The target is the divalent-cation tolerance protein CutA from an unclassified Candidatus Aminicenantes bacterium; the sequence shown may be one domain of it.

Target sequence: MTQSNRSPLKTSFSLVLTTVPDQATGESLAHLLLEKRAAACVTIIGGGESFFWWEGKVQKEKELVILIKTKKDNFNQLVELISRHHPYEVPEIIALPIEAGFQPYLEWIKNETSLLNE

Starting design, a 90-residue minibinder: GKRKKAVELSFTELNPEYILLVRAYYLSENEVEFRANIVLYDKDGNLGAFKEYEKIVKVKNKKELKKLFKEYVKEMKKRVKELKKEAKKR

Structure prediction before any mutation:
């Protein structure tokens, strides 16, 4: 009744970002997340460089950016999986809500990330 | 956030046939968990197998940790070979 009328701006899906130090870590993580159905799609973008303060100095690190398309409800699962398999003590794991999307694609995300009882 | 490594030791092999990733994480002052991931690719580059392994060990010092880690890496290399043989039977 009310659910379809209440959300004009945002979907039930998220784009989750993390970064990894090398290709092997990124590919292993992608397969893990897909096998667990925690994500519908994992994209690895190379050529990244991160600049940040650490112990009073600006550090520069080469990294790969990992883009994860999934349901909002999967975020805690993603945090658990990524943090357990990440080489950093405090990895970057942040979620951005997907405001809108091509509806068949969003439905595909839902289908590929469902733990169906059927 | 902190960029300090959670891992004490790491071993990586990445090639078109597989990924073997083995890392050592301190759980406490004297306990270390070895975590291994194996990604096996088929001849077309698709996922043929994905396996996770872990083992907790107690260590007295870094020399013992390095020894145990090297042994575990050898064990995981054997596991990669076993998985490749299993894939060929299909």
């Amino acid at each position: 009744m009310t659910q379809s009328n209440r959300s004009p701006l945002k979907t039930s899906f998220s784009l989750v970002l993390t970064t990894v130090p090398d290709q092997a870590t990124g590919e292993s993580l992608a397969h893990l997340l897909l096998e667990k159905r925690a994500a519908a799609c994992v994209t690895i973008i190379g050529g990244g460089e991160s600049f940040f303060w650490w112990e009073g100095k600006v550090q520069k690190e080469k990294e790969l950016v990992i883009l994860i398309k999934t349901k909002k409800d999967n975020f805690n699962q993603l945090v658990e999986l990524i943090s357990r398999h990440h080489p950093y003590e405090v990895p970057e794991i942040i979620a951005l809500p997907i405001e809108a999307g091509f509806q068949p694609y969003l439905e595909w995300i839902k289908n590929e990330t469902s733990l169906l009882n059927e | 956030g902190k960029r300090k490594k959670a891992v004490e030791l790491s071993f990586t092999e990445l090639n078109p046939e597989y990924i073997l990733l083995v890392r050592a994480y301190y759980l406490s002052e004297n306990e270390v968990e070895f975590r291994a991931n194996i990604v096996l690719y088929d001849k077309d580059g698709n996922l043929g197998a994905f396996k996770e392994y872990e083992k907790i060990v107690k260590v007295k010092n870094k020399k013992e940790l390095k020894k145990l880690f090297k042994e575990y890496v050898k064990e995981m290399k054997k596991r990669v070979k076993e998985l490749k043989k299993e894939a060929k039977k299909r």

Every structure and every outcome described here is computed, not measured in a laboratory.

### Variant 1: positions 1, 3, 39 and 52

Four replacements are made in the starting design: glycine 1 to lysine, arginine 3 to leucine, valine 39 to glycine and glutamate 52 to lysine. The variant is much less likely to bind, by the model, so the starting design remains the running best. In that design, the binder's Arg3, in the N-terminal loop, pairs with the target's Glu63 and lies against Phe52. On the binder's strands, Val39 rests on the target's Ser28 and His31, while Glu52 pairs with Lys36 and hydrogen-bonds to His85. Gly1 has only slight contact. The variant gets no reliable placement on the target. One likely factor is charge: lysine at 52 would face the target's Lys36, like against like. The four effects cannot be separated.

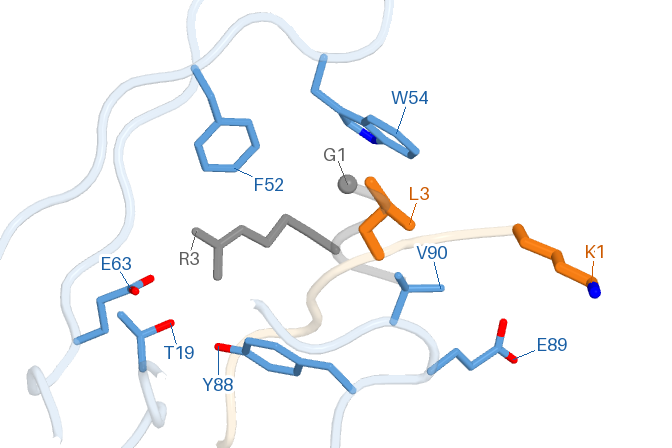
Arginine 3 to leucine and glycine 1 to lysine, with the target's Thr19, Phe52, Trp54, Glu63, Tyr88, Glu89 and Val90; the old side chains are gray, the new ones orange and the target's residues blue. Each close-up shows one of several predicted models, with close polar atoms joined by dashes; the text counts only contacts that most of the models share.

### Variant 2: positions 4 and 19

Lysine 4 becomes glutamate and isoleucine 19 becomes histidine. Predicted binding is far weaker, and neither replacement is kept. Lys4, in the binder's N-terminal loop, lies on the target's Trp54, and its backbone hydrogen-bonds with the backbone of Glu89. Ile19, on a strand, covers the target's Ala24 and Glu27. With both changed, the model no longer places the binder with confidence. A glutamate at 4 would probably be repelled by the target's Glu89, though the histidine may contribute too.

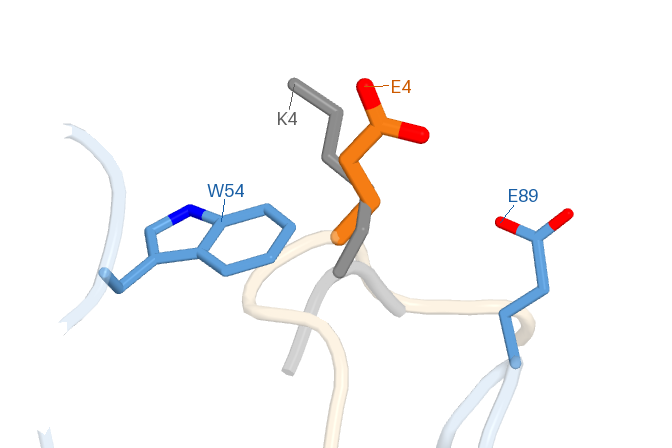
Lysine 4 to glutamate, with the target's Trp54 and Glu89.

### Variant 3: positions 23 and 50

Here the replacements are arginine 23 to tyrosine and phenylalanine 50 to valine, both on binder strands. The variant falls far behind in the prediction, and the running best is unchanged. Arg23 pairs with the target's Asp22, hydrogen-bonds to Thr25 and lies against Pro87. Phe50 covers His31, Leu32 and Glu35 on a target helix. No dependable pose survives the two changes. Tyrosine carries no positive charge for Asp22, which may be part of the loss; valine's smaller surface may be another part.

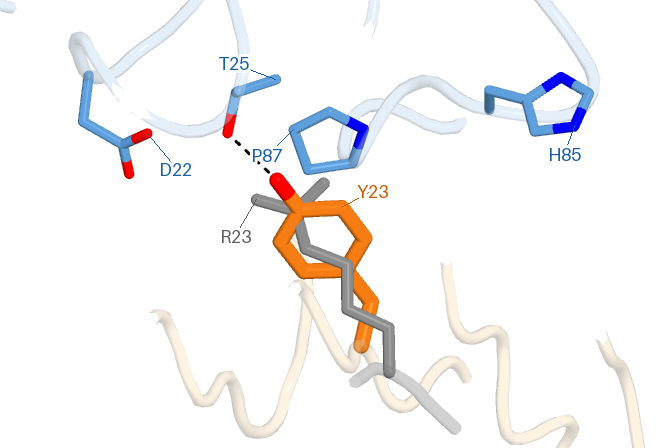
Arginine 23 to tyrosine, with the target's Asp22, Thr25, His85 and Pro87.

### Variant 4: positions 21 and 41

Leucine 21 is replaced by methionine and tyrosine 41 by arginine. The result is computed to be highly unfavorable, so both original residues stay. Leu21 makes only light contact with the target's Ala24, Thr25 and Ser28. Tyr41 does more: it hydrogen-bonds to Glu27 and His31 and stacks its bulk against His31. The variant's position on the target is uncertain. Arginine lacks tyrosine's aromatic ring, a plausible reason for the loss, but the pair was tested together.

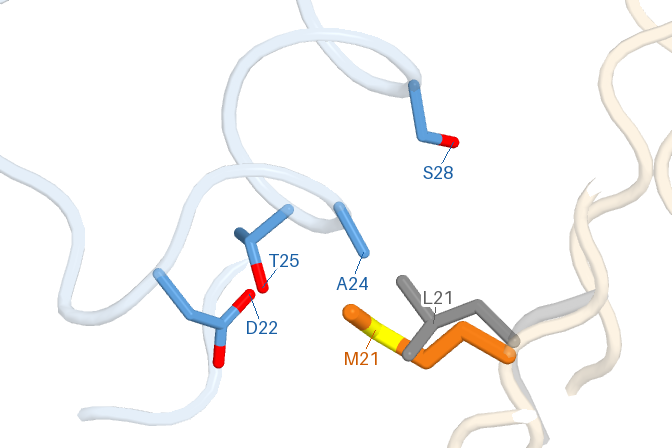
Leucine 21 to methionine, laid onto the earlier design's pose, with the target's Asp22, Ala24, Thr25 and Ser28.

### Variant 5: positions 7 and 14

The replacements are valine 7 to alanine, in the N-terminal loop, and leucine 14 to asparagine, on the first strand. This variant comes out ahead in the prediction; both replacements are carried forward, and it becomes the running best. Val7 had lain on the target's Pro87; Ala7 instead forms a backbone-to-backbone hydrogen bond with it. Position 14 moves from contact with Gln23 to contact with Ala24. Elsewhere, the binder's Lys4 gains contact with Glu89, while Arg23 loses its salt bridge with Asp22. These mixed changes do not clearly explain the gain, nor show which replacement matters more.

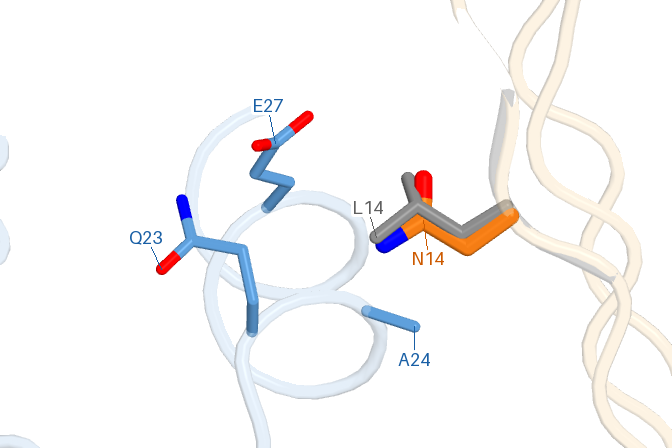
Leucine 14 to asparagine, with the target's Gln23, Ala24 and Glu27.

### Variant 6: position 36

A single replacement, alanine 36 to threonine, is made on the third strand. Predicted binding is essentially unchanged, and alanine is retained. Neither residue has a lasting contact with the target, which fits the flat result: a small side chain swapped for a slightly larger, polar one has little to alter at the interface.

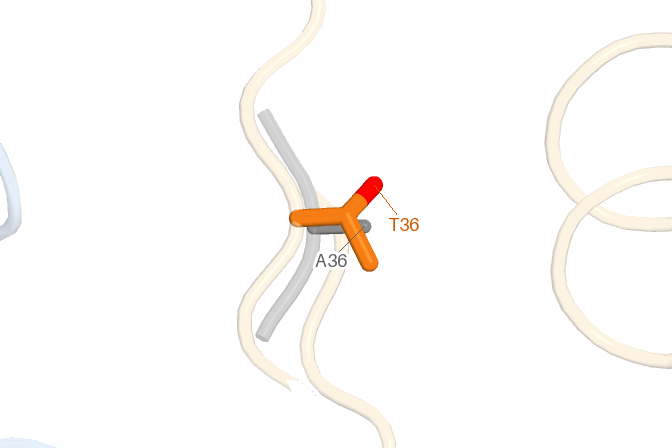
Alanine 36 to threonine, with no target residue close enough to be drawn.

### Variant 7: positions 3, 21, 33 and 39

Four replacements come together: arginine 3 to histidine, leucine 21 to phenylalanine, glutamate 33 to asparagine and valine 39 to glutamate. The variant is expected to be a much weaker binder, and none of them is kept. In the running best, Arg3 pairs with the target's Glu63 and touches Phe52 and Tyr88; Glu33 pairs with Arg84; Val39 covers Ser28 and His31; Leu21 contributes little. The model finds no trustworthy arrangement for the variant. Asparagine is uncharged and cannot replace Glu33's salt bridge, one probable cost among several.

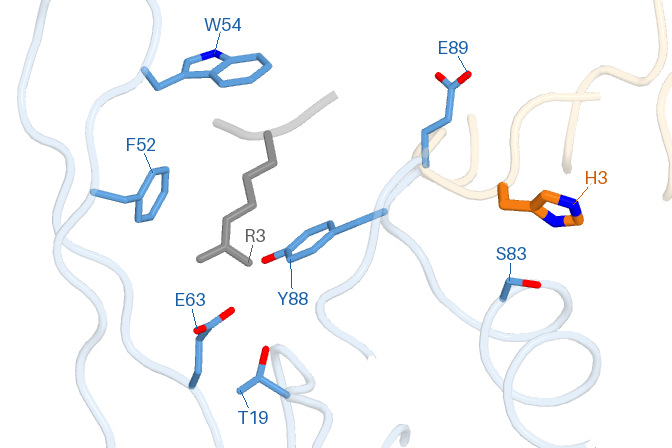
Arginine 3 to histidine, laid onto the earlier design's pose, with the target's Thr19, Phe52, Trp54, Glu63, Ser83, Tyr88 and Glu89.

### Variant 8: positions 3, 21, 35 and 50

Arginine 3 becomes glutamine, leucine 21 tyrosine, arginine 35 glycine and phenylalanine 50 tyrosine. By the model, this combination is far less likely to bind, and the running best stands. Arg35, on the third strand, lies along the target's Arg84 and its side chain hydrogen-bonds to that residue's backbone, despite the two like charges. Arg3 and Phe50 hold the contacts already described. The variant's pose is not credible enough to read contacts from. Glutamine has no charge to offer Glu63, and glycine has no side chain to replace Arg35's, so both may hurt.

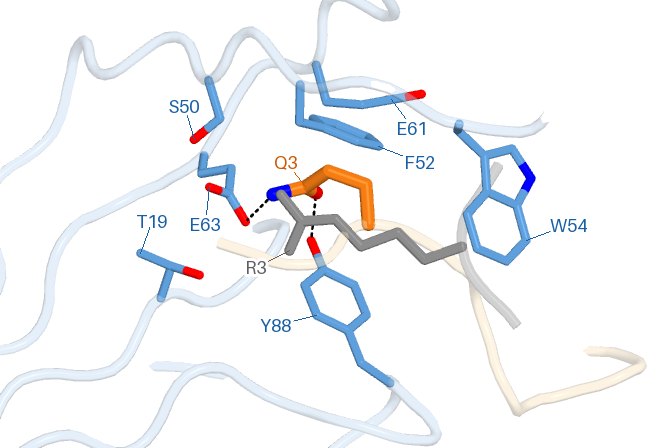
Arginine 3 to glutamine, with the target's Thr19, Ser50, Phe52, Trp54, Glu61, Glu63 and Tyr88.

### Variant 9: positions 1 and 50

The replacements are glycine 1 to alanine and phenylalanine 50 to isoleucine. Predicted binding is weaker, though the drop is not among the largest, and neither is adopted. Ile50 still covers the target's His31, Leu32 and Glu35, just as Phe50 does. Position 1 has only faint contact before and after. Leu21 gains contact with Ala24, but the binder's Asn37 loses its hydrogen bond to the target's Ser28. Isoleucine's lack of an aromatic ring may matter beside His31, but the contacts alone do not settle it.

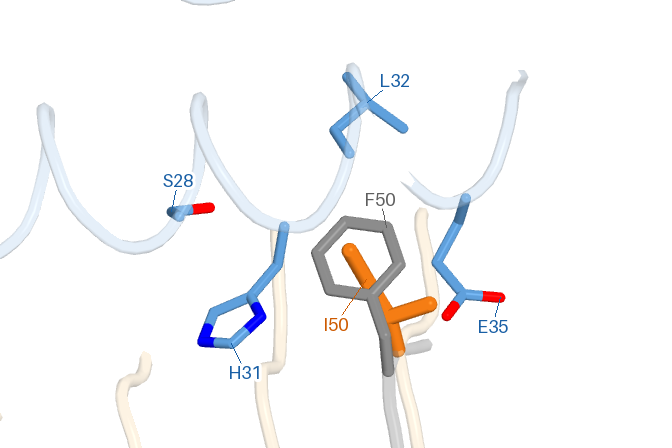
Phenylalanine 50 to isoleucine, with the target's Ser28, His31, Leu32 and Glu35.

### Variant 10: position 21

Leucine 21 to valine is the only replacement, on the second strand. The variant is more likely to bind, by the model, and valine is carried forward in the new running best. Leu21 only grazed the target's Ala24, Thr25 and Ser28; Val21 sits firmly against Ala24, and the binder's Thr12 now touches Ala24 as well. The smaller hydrophobic side chain probably suits this spot beside a small alanine.

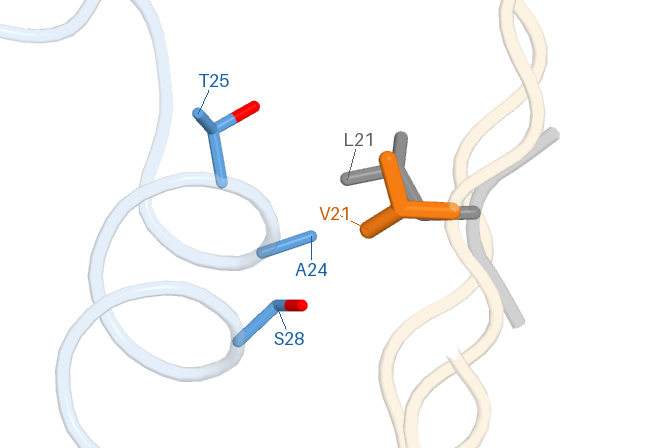
Leucine 21 to valine, with the target's Ala24, Thr25 and Ser28.

### Variant 11: position 12

Threonine 12, on the first strand, is replaced by lysine. The prediction shows no real difference, and threonine stays. Lys12 keeps the contact with the target's Ala24 and adds Asp22, with which it forms a salt bridge. The backbone of the binder's Lys2 also gains a hydrogen bond to Glu61. Opposite charges explain the new pairing, but the contacts do not show why it brings no predicted benefit.

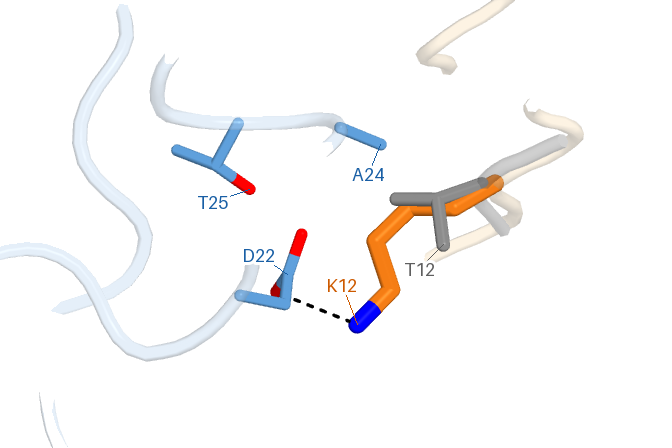
Threonine 12 to lysine, with the target's Asp22, Ala24 and Thr25.

### Variant 12: positions 4, 19, 28 and 37

Four replacements are made: lysine 4 to arginine, isoleucine 19 to valine, serine 28 to glycine and asparagine 37 to isoleucine. The variant is expected to be a stronger binder, and all four are carried forward into a new running best. Arg4 keeps Lys4's contacts with the target's Trp54 and Glu89, including the salt bridge. Val19 still covers Ala24 and Glu27, and the binder's position 28 has no steady target contact either way. The clearest change is at 37: Asn37's hydrogen bonds to the target's Ser28 and His85 give way to packing by Ile37 on Ser28, Leu32 and His85. Nearby, Val21 reaches Ser28 and Tyr25 gains contacts with His85, while Leu47 loses Glu35. Hydrophobic contact with Leu32 may help, but the credit remains shared.

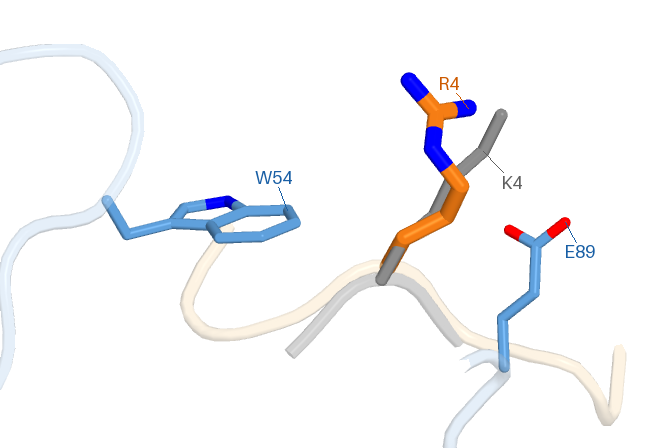
Lysine 4 to arginine, with the target's Trp54 and Glu89.

### Variant 13: position 23

Arginine 23 to threonine is tested alone. It is computed to be strongly unfavorable, and arginine stays. In the running best, Arg23's side chain hydrogen-bonds to the target's Thr25 and to the backbone of His85, and lies on Pro87. Thr23 holds none of these. The binder's Tyr25 also loses its contacts with His85, and Tyr41 its packing on His31. Threonine is probably too short to replace arginine's reach.

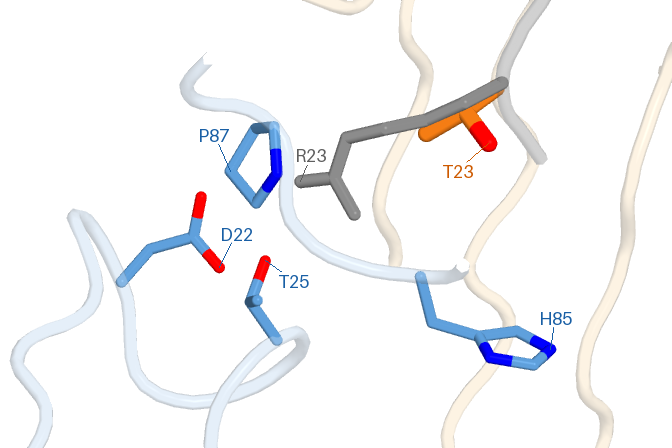
Arginine 23 to threonine, with the target's Asp22, Thr25, His85 and Pro87.

### Variant 14: position 2

Lysine 2, in the N-terminal loop, becomes glutamate. The two designs are predicted to bind about equally well, and lysine is retained. Lys2 lies against the target's Glu61; Glu2 leaves it and only brushes Trp54. Like charges may keep the new glutamate from Glu61, but losing this contact appears to cost little.

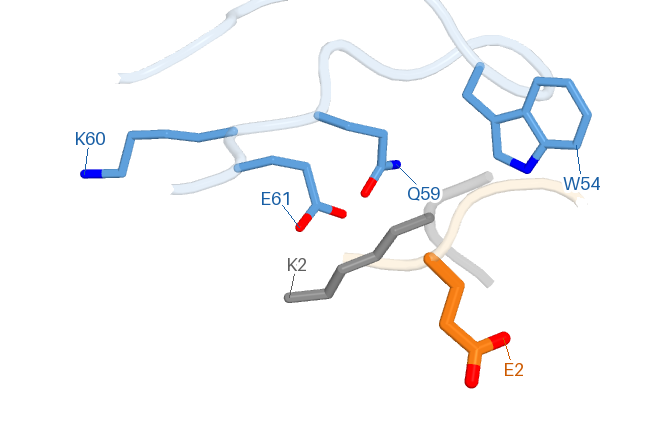
Lysine 2 to glutamate, with the target's Trp54, Gln59, Lys60 and Glu61.

### Variant 15: positions 13 and 25

Glutamate 13 is replaced by isoleucine and tyrosine 25 by lysine. The variant comes out far behind in the prediction, and neither is kept. Position 13 merely grazes the target's Ala24 in both designs. Tyr25, by contrast, hydrogen-bonds to the backbone of His85 and His86 and packs on His85, whereas Lys25 has no steady contact. Also gone are Glu33's salt bridge and Arg35's hydrogen bond, both to the target's Arg84, and Glu52's contact with Leu32. The loss of tyrosine's ring is the likelier cause, though the pairing leaves some doubt.

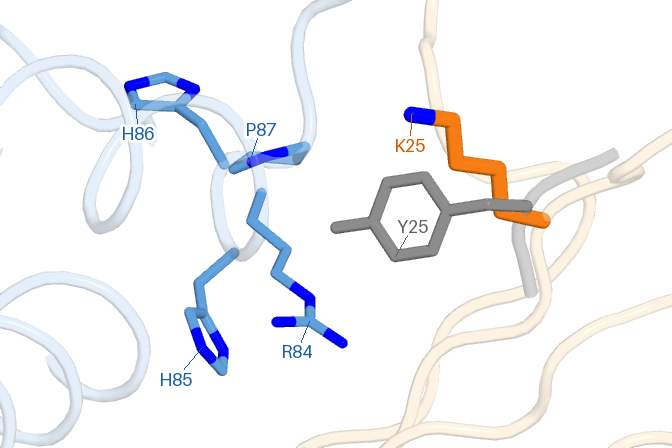
Tyrosine 25 to lysine, with the target's Arg84, His85, His86 and Pro87.

### Variant 16: positions 2, 3, 6 and 23

The replacements are lysine 2 to histidine, arginine 3 to serine, alanine 6 to lysine and arginine 23 to histidine. This variant is expected to be a weaker binder, and the running best is unchanged. His2 moves onto the target's Trp54. Lys6 keeps Ala6's contacts with Pro87, Tyr88 and Glu89 and adds a side-chain hydrogen bond to the backbone of Ser83. Against that, Ser3 loses the salt bridge with Glu63, and His23 keeps only Pro87. Serine, short and uncharged, cannot stand in for Arg3, which may account for part of the decline.

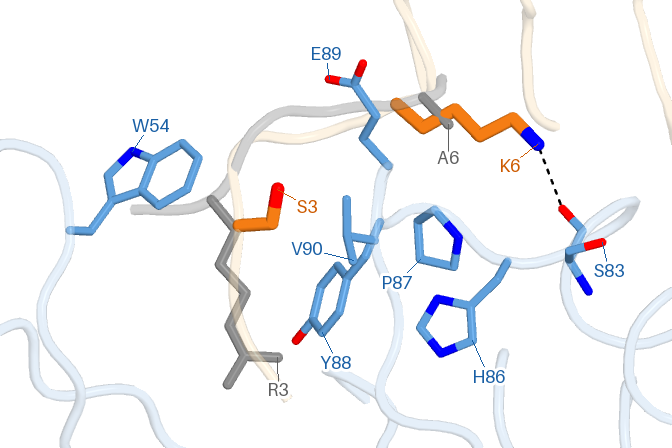
Alanine 6 to lysine and arginine 3 to serine, with the target's Trp54, Ser83, His86, Pro87, Tyr88, Glu89 and Val90.

### The best design

The design from variant 12 is the overall best, and its predicted binding is far stronger than the starting design's. It carries seven replacements: lysine 4 to arginine, valine 7 to alanine, leucine 14 to asparagine, isoleucine 19 to valine, leucine 21 to valine, serine 28 to glycine and asparagine 37 to isoleucine.

Final design: GKRRKAAELSFTENNPEYVLVVRAYYLGENEVEFRAIIVLYDKDGNLGAFKEYEKIVKVKNKKELKKLFKEYVKEMKKRVKELKKEAKKR

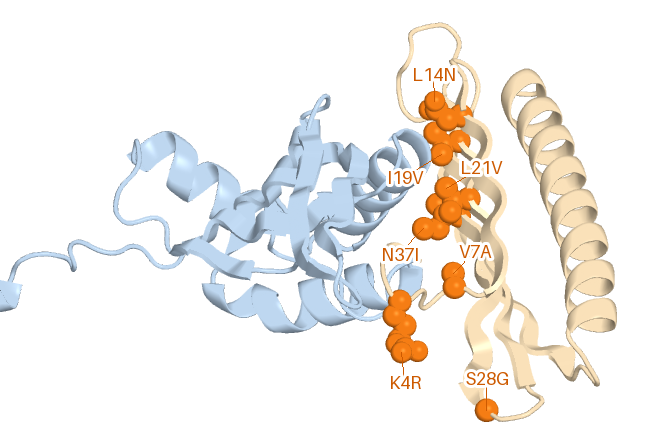
The whole final complex, with the target pale blue, the binder pale orange and the side chains that differ from the start shown as orange spheres.

### What this target wants from a binder

The predictions favor a long, positively charged side chain at binder position 23, reaching the target's Thr25, His85 and Pro87. This is the best-supported lesson: threonine fails there on its own, and tyrosine and histidine appear only in losing combinations.

Beside the target's Ala24, a small hydrophobic residue is favored. Valine at 21 helps alone, while methionine, phenylalanine and tyrosine there occur only in losing groups. Valine at 19 and isoleucine at 37 belong to a favorable group, so their separate value is unknown.

Aromatic residues look right at 25, 41 and 50, against the target's His85 and His31. Even tyrosine at 50 sits in a losing group, so phenylalanine is the safer choice there.

Charge should be matched. Arginine at 3 faces the target's Glu63, and all four substitutes tried there came in losing combinations. A positive residue at 4 suits Glu89, glutamates at 33 and 54 pair with Arg84, and glutamate at 52 pairs with Lys36. Placing like charges at 4 or 52 is best avoided, though neither was tested alone.

Positions 2, 12 and 36 tolerate the single changes tried, so they seem to offer little leverage. An added contact, even a salt bridge, does not guarantee a better prediction.